Client: The target is a DinB family protein from a Cytophagales bacterium.

Target sequence: MEELVNEIQNHTEELIEELNSIEDFIYFAKPSPEQWSIAEIVAHLYISDSLMNKVLTGNVEIANRDPNEKTHILKATFLNFDASYKALEILVPKPGVTKTNEEMIAKLSAIRAEFLKIIWAKDSDLLCLDFTHPNLGQMTRRELGYLMLYHSIRHYDQIKVTKAAVC

Starting binder: GEDEENMSPAVRKVIEKYFEDPSSIEKGDYSGFTSAEALNLLFFFFFGDPSSPRPPTDESAIRFYRDLLKRLFGDFDLSDLFPNL

Backbone model:
Amino acid sequence: MEELVNEIQNHTEELIEELNSIEDFIYFAKPSPEQWSIAEIVAHLYISDSLMNKVLTGNVEIANRDPNEKTHILKATFLNFDASYKALEILVPKPGVTKTNEEMIAKLSAIRAEFLKIIWAKDSDLLCLDFTHPNLGQMTRRELGYLMLYHSIRHYDQIKVTKAAVC
Amino acid sequence: GEDEENMSPAVRKVIEKYFEDPSSIEKGDYSGFTSAEALNLLFFFFFGDPSSPRPPTDESAIRFYRDLLKRLFGDFDLSDLFPNL
């Protein structure tokens, strides 16, 4: 568990440092109408983390298996950068986006501080019941923590690719 | 039972249809979903397989995400994060 917390902290510091280096024009620029801006990727991450915290604080029971059993599949799935970034993307143009990069960094930092408190304070070996994957089934808090990390790492890579495409 | 058997049949049906035809999510009726079913479905789409064949592009699919998130978070203003919704 200490390893997972350190990895999430280190990754999040790198992500925020990257976001702080991005000027507003670049932050809101879309590489194409079908691709997300960095702003949209960050909004997606914030909503994803909010959903994660809701599952992590929901109903639980004892896992009758290795609490790390599914972690390797999650890593292989999300850290395969040959896969398209088009999956589960929301492309929503709207005049007058009201959240700035600075505002979203603050929101992301706060939601991840809450996530870390949950993971540190609660038994990470318990099975979370509020999410069932259609093929993998239900996951422990520990496995969901790694899912959050790998999902975030994949979107961090997407942010870097997007920055390069719009600069 | 089995872990995948713990999923609501309504949620499973939506996900299975989506893998067969991604446009099916845009045509679904989600008015009868409980908050638990909404959470399961949204979590899957936000954290699901990153190699899914097509993203939703229709306004009705975008409303689907917004309406379900409003059920889960109630007072969370999502319009600032997802314009046009």

Consultant: All structures and binding changes here are computed predictions, not measurements.

Client: What does D49E/I62T/L72M/N84G do to the binder?

Consultant: Predicted binding is sharply reduced, and the model cannot place this variant reliably. I62 originally rests against target V92 and L72 against target K54, while loop residues D49 and N84 only graze the target. Polar threonine may suit the valine poorly, but no change can be singled out.

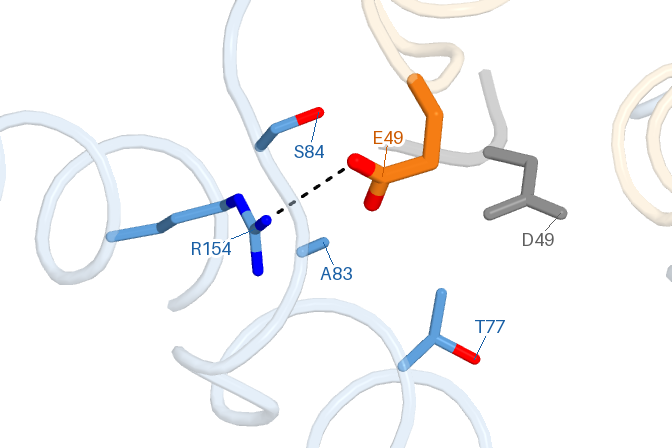
D49E near target T77, S84 and R154, with the old side chain gray, the new one orange and target residues blue. These views use one predicted model apiece and draw its polar contacts as dashes; the text follows the consensus of the predictions, so the two can differ.

Client: What about F19L/F44Y/R54P/L72I?

Consultant: It ranks better and becomes the incumbent. In helix 4, Y44 keeps the phenylalanine's contact with target P134 but loses target F131 and H133. Loop residue P54 gains target K86, I72 still meets target K54, and position 19 stays off the interface. Binder E4 also picks up target N135. These mixed shifts leave the source of the gain unclear.

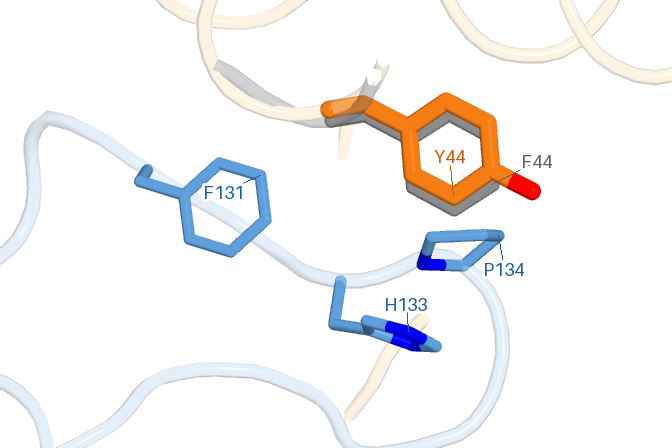
F44Y beside target F131, H133 and P134.

Client: And L39I/F46I/I62L on that incumbent?

Consultant: These changes are predicted to destabilize the complex greatly. F46, in helix 4, lies against target H44, I47, S48 and L51, with a backbone hydrogen bond to target H151. Isoleucine loses I47, L51 and that bond, perhaps because it cannot fill the ring's space. I39 loosens from target K54 and V55, and L62 makes only glancing contacts.

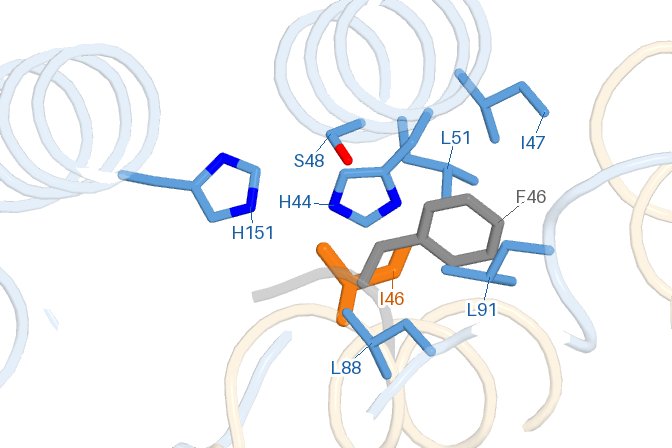
F46I among target H44, I47, S48, L51 and H151.

Client: How does D80L/F82S/P83S fare?

Consultant: Predicted binding is improved, making this the incumbent. Loop residue D80 forms a salt bridge with target K99; leucine instead nestles among target Y46, I47, K99 and M104, and binder D77 takes over the bridge. S82 gives up target I47, and S83 remains peripheral. Covering that largely hydrophobic patch plausibly helps, though leucine is not tested alone.

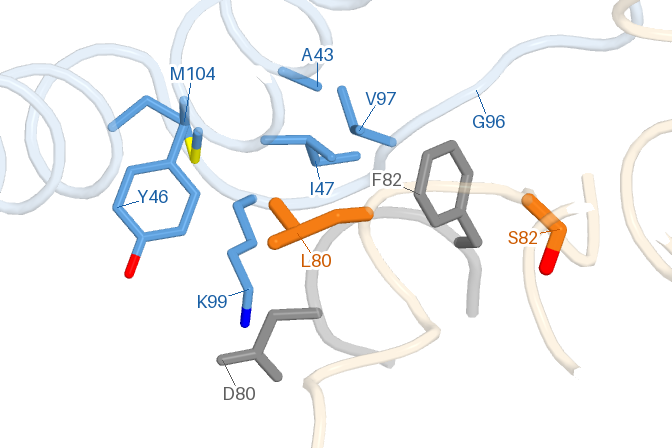
D80L/F82S near target Y46, I47, K99 and M104, with the old binder laid onto the new pose.

Client: What happens with Y44F/P50F/D58N/L80D?

Consultant: It ranks worse, and the pose shifts. The restored D80 leaves the hydrophobic patch, and binder D77 loses its salt bridge, consistent with leucine being useful here. However, F44 also drops target H133 and loop residue F50 drops target R154, so the cause may be shared. N58 stays marginal.

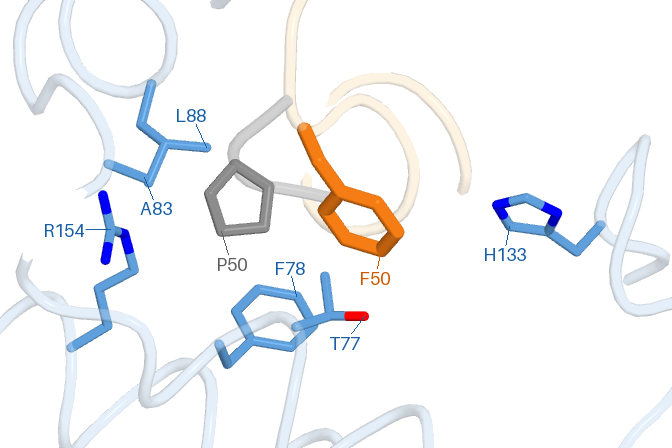
P50F near target T77, F78 and R154.

Client: And L42K/P56Y/D77E?

Consultant: This is predicted to be very damaging, with no dependable binding arrangement. L42, in helix 4, sits against target L51, where a charged lysine would probably be costly to bury. The incumbent's P56 has no steady contact, and E77 keeps the charge that pairs with target K99, so lysine is the likeliest suspect.

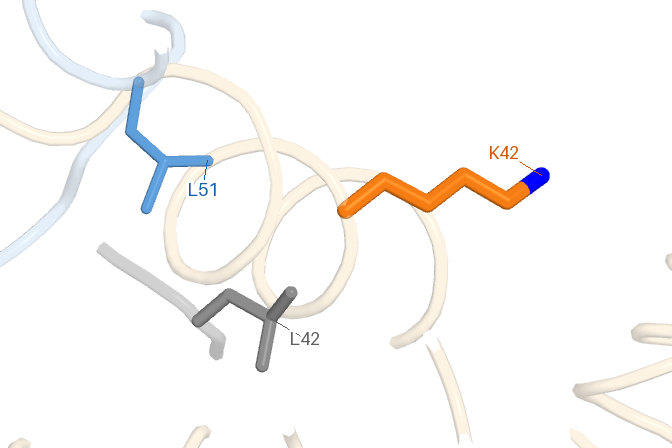
L42K beside target L51, with the variant laid onto the incumbent's pose.

Client: What comes of Y18R/F47G/L85R?

Consultant: Predicted binding falls steeply. F47, just past helix 4, fits among target S48, M52, L147 and H151, and glycine has no side chain to fill that space. Binder F43 and F46 lose contacts too. With position 18 off the interface and 85 at its fringe, the missing ring is the probable cause.

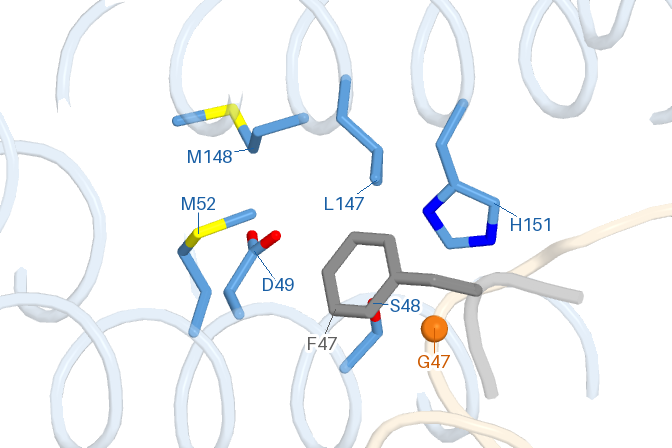
F47G among target S48, M52, L147 and H151.

Client: How about N6Q/L39F/S83G?

Consultant: It ranks far worse. In helix 1, Q6 loses the asparagine's hydrogen bond to target Q138, while G83 stays peripheral. F39 keeps target K54 and V55 and adds L51 and D130, but binder F43 loses target L144 and L147. The bulkier residue may gain its contacts at its neighbor's expense.

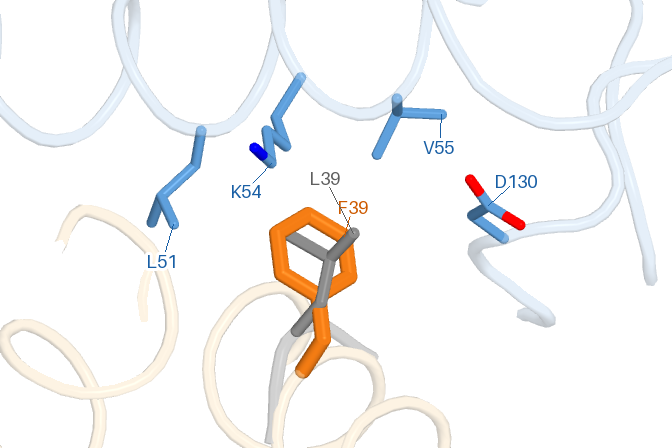
L39F beside target L51, K54, V55 and D130.

Client: What is the result for D3S/F46M/P54N/S79L?

Consultant: The complex is predicted to be strongly destabilized. M46 keeps the ring's hydrophobic neighbors but loses the backbone hydrogen bonds to target H44 and H151, so being nonpolar may not suffice here. S3 forfeits a salt bridge with target K70, and binder R12 loses its hydrogen bond to the backbone of target P134. Positions 54 and 79 touch only lightly, before and after.

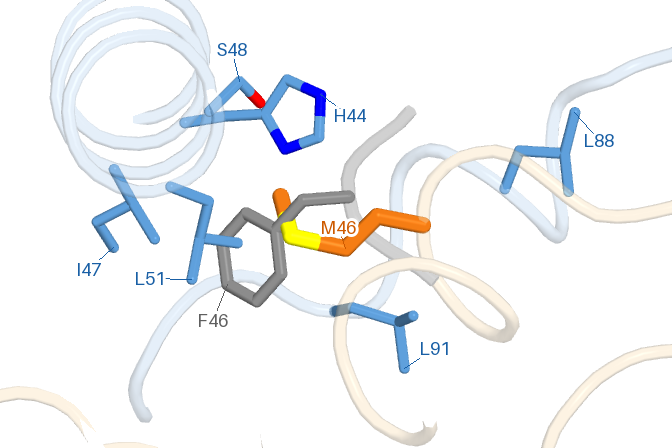
F46M among target H44, I47, S48 and L51.

Client: And E4S/F43Y/L85Y?

Consultant: Predicted binding is greatly reduced. F43, in helix 4, occupies a hydrophobic pocket of target L51, M52, V55, F131, L144 and L147. Tyrosine loses the last two, suggesting that its hydroxyl is poorly accommodated. Positions 4 and 85 have little contact to lose, though binder R12's hydrogen bond also disappears.

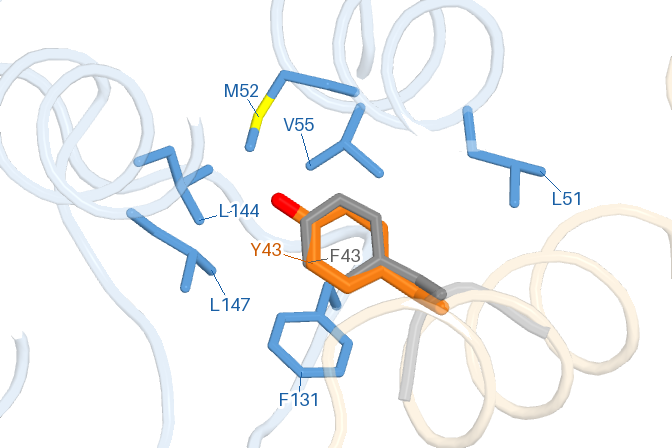
F43Y among target L51, M52, V55, F131, L144 and L147.

Client: Where does E26R/L39V/D58S land?

Consultant: It ranks worse. V39 only brushes target K54 and V55, which leucine contacts firmly. Position 26 has no steady contact either way, and 58 loses only a faint one. Valine, like isoleucine, branches close to the backbone and may lack leucine's fit.

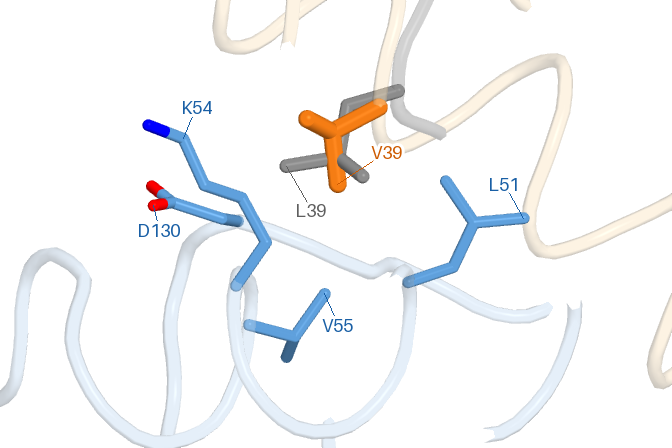
L39V beside target K54 and V55.

Client: What about F47P/T57D/D58N?

Consultant: The set is predicted to be severely damaging, and the binder's placement becomes uncertain. Proline removes the ring from target M52, L147 and H151 and constrains the backbone. Since T57 and D58 merely skim the target around L91, position 47 is again the likely cause.

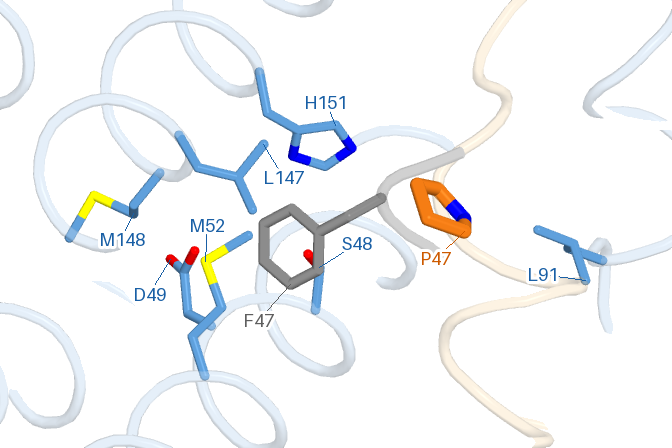
F47P near target M52, L147 and H151.

Client: How does L42I/Y44L/T57K compare?

Consultant: Predicted binding is reduced. I42 still meets target L51, and K57 stays marginal. L44 keeps target P134 but trades H133 for F131. Binder M7 also loses target H133, and R12 its hydrogen bond, so an aromatic ring at 44 may help seat the binder against this target loop.

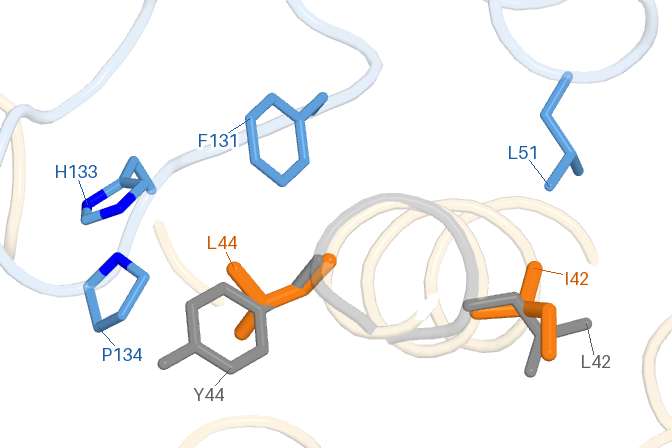
Y44L/L42I near target L51, F131, H133 and P134.

Client: And E4D/R12L/L69M/S83D?

Consultant: This variant ranks worse, although D83 gains a hydrogen bond to target T98. M69 preserves the contact with target I47, and D4 stays peripheral. In helix 2, leucine's side chain cannot donate R12's hydrogen bond to the backbone of target P134, a loss that may outweigh the new bond.

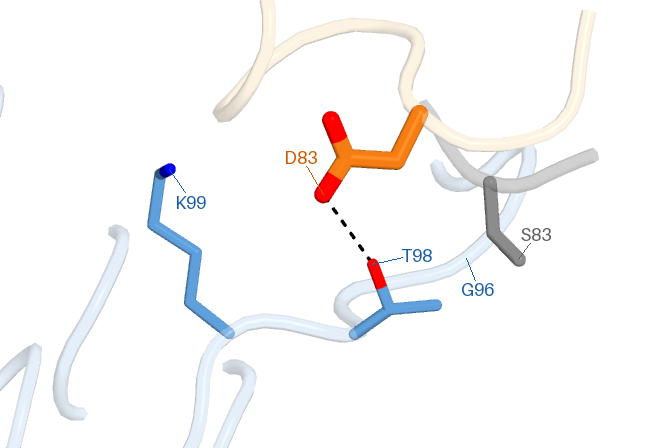
S83D near target G96, T98 and K99, with the old binder laid onto the new pose.

Client: What does E4D/F73D/S79E do?

Consultant: It is predicted to destabilize the complex. F73, in helix 5, covers target S50, L51 and K54; aspartate offers only a backbone hydrogen bond to K54. Binder F76 moves toward the vacated surface and leaves target I47. E79 gains a salt bridge with target K99, apparently too little compensation, while D4 still makes only light contact.

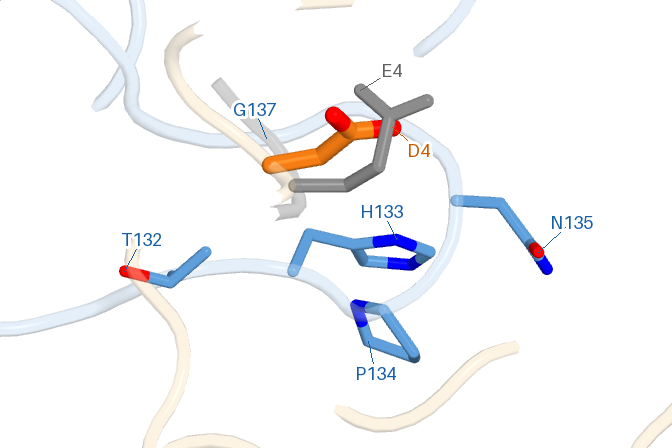
E4D near target T132, H133, P134, N135 and G137.

Client: And P22D/L39Q/L80K?

Consultant: It ranks far worse, with no trustworthy modelled complex. P22 lies off the interface, but Q39 replaces a leucine against target V55 with a polar group. K80 brings positive charge to the hydrophobic patch beside target K99. Either could be responsible.

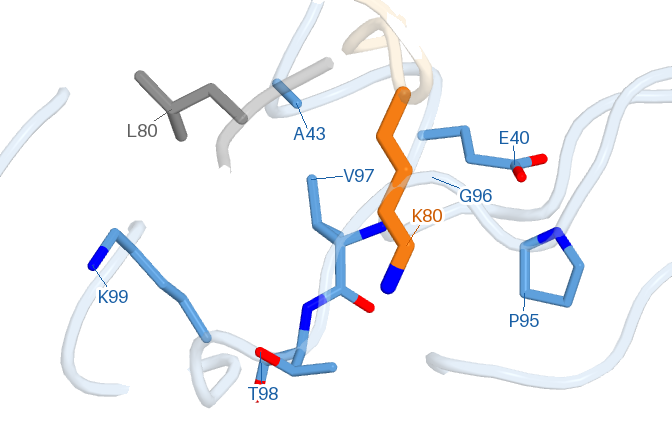
L80K near target A43 and K99, with the variant laid onto the incumbent's pose.

Client: Which design is best overall?

Consultant: The incumbent carrying F19L/F44Y/R54P/L72I and D80L/F82S/P83S. It ranks better than the start, and its interface is predicted with confidence.

Final sequence: GEDEENMSPAVRKVIEKYLEDPSSIEKGDYSGFTSAEALNLLFYFFFGDPSSPPPPTDESAIRFYRDLLKRIFGDFDLSLLSSNL

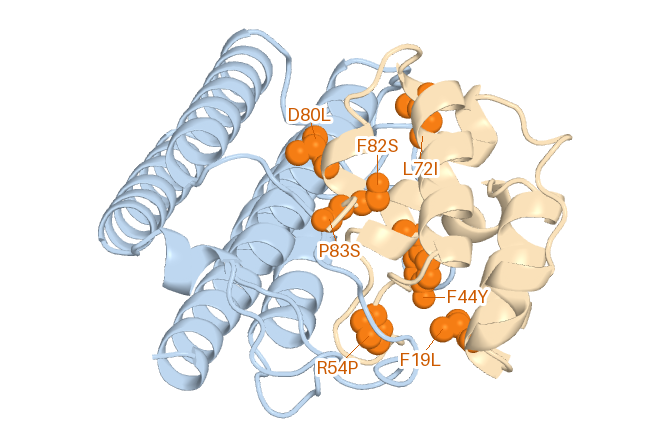
The final complex, with the target pale blue, the binder pale orange and side chains that differ from the start as orange spheres.

Client: What does this target want from a binder?

Consultant: The predictions favor a hydrophobic core around binder helix 4, though every variant combines changes, so individual preferences are inferred. That means phenylalanine at 43 for the pocket reaching target L144 and L147, at 46 against target I47 and L51, and at 47 against target M52 and H151. Leucines suit 39 and 42, and an aromatic ring suits 44. Binder F73 and L80 extend this nonpolar coverage, the latter toward target Y46 and M104.

Around the edge, the predictions favor keeping binder R12's hydrogen bond to target P134, N6's to target Q138, and the salt bridges from binder D3 and D77 to target K70 and K99. Avoid shrinking the core rings, adding a hydroxyl at 43, reshaping L39, or putting charge at 42, 73 or 80. In these models, a new polar contact at the rim does not make up for a lost anchor.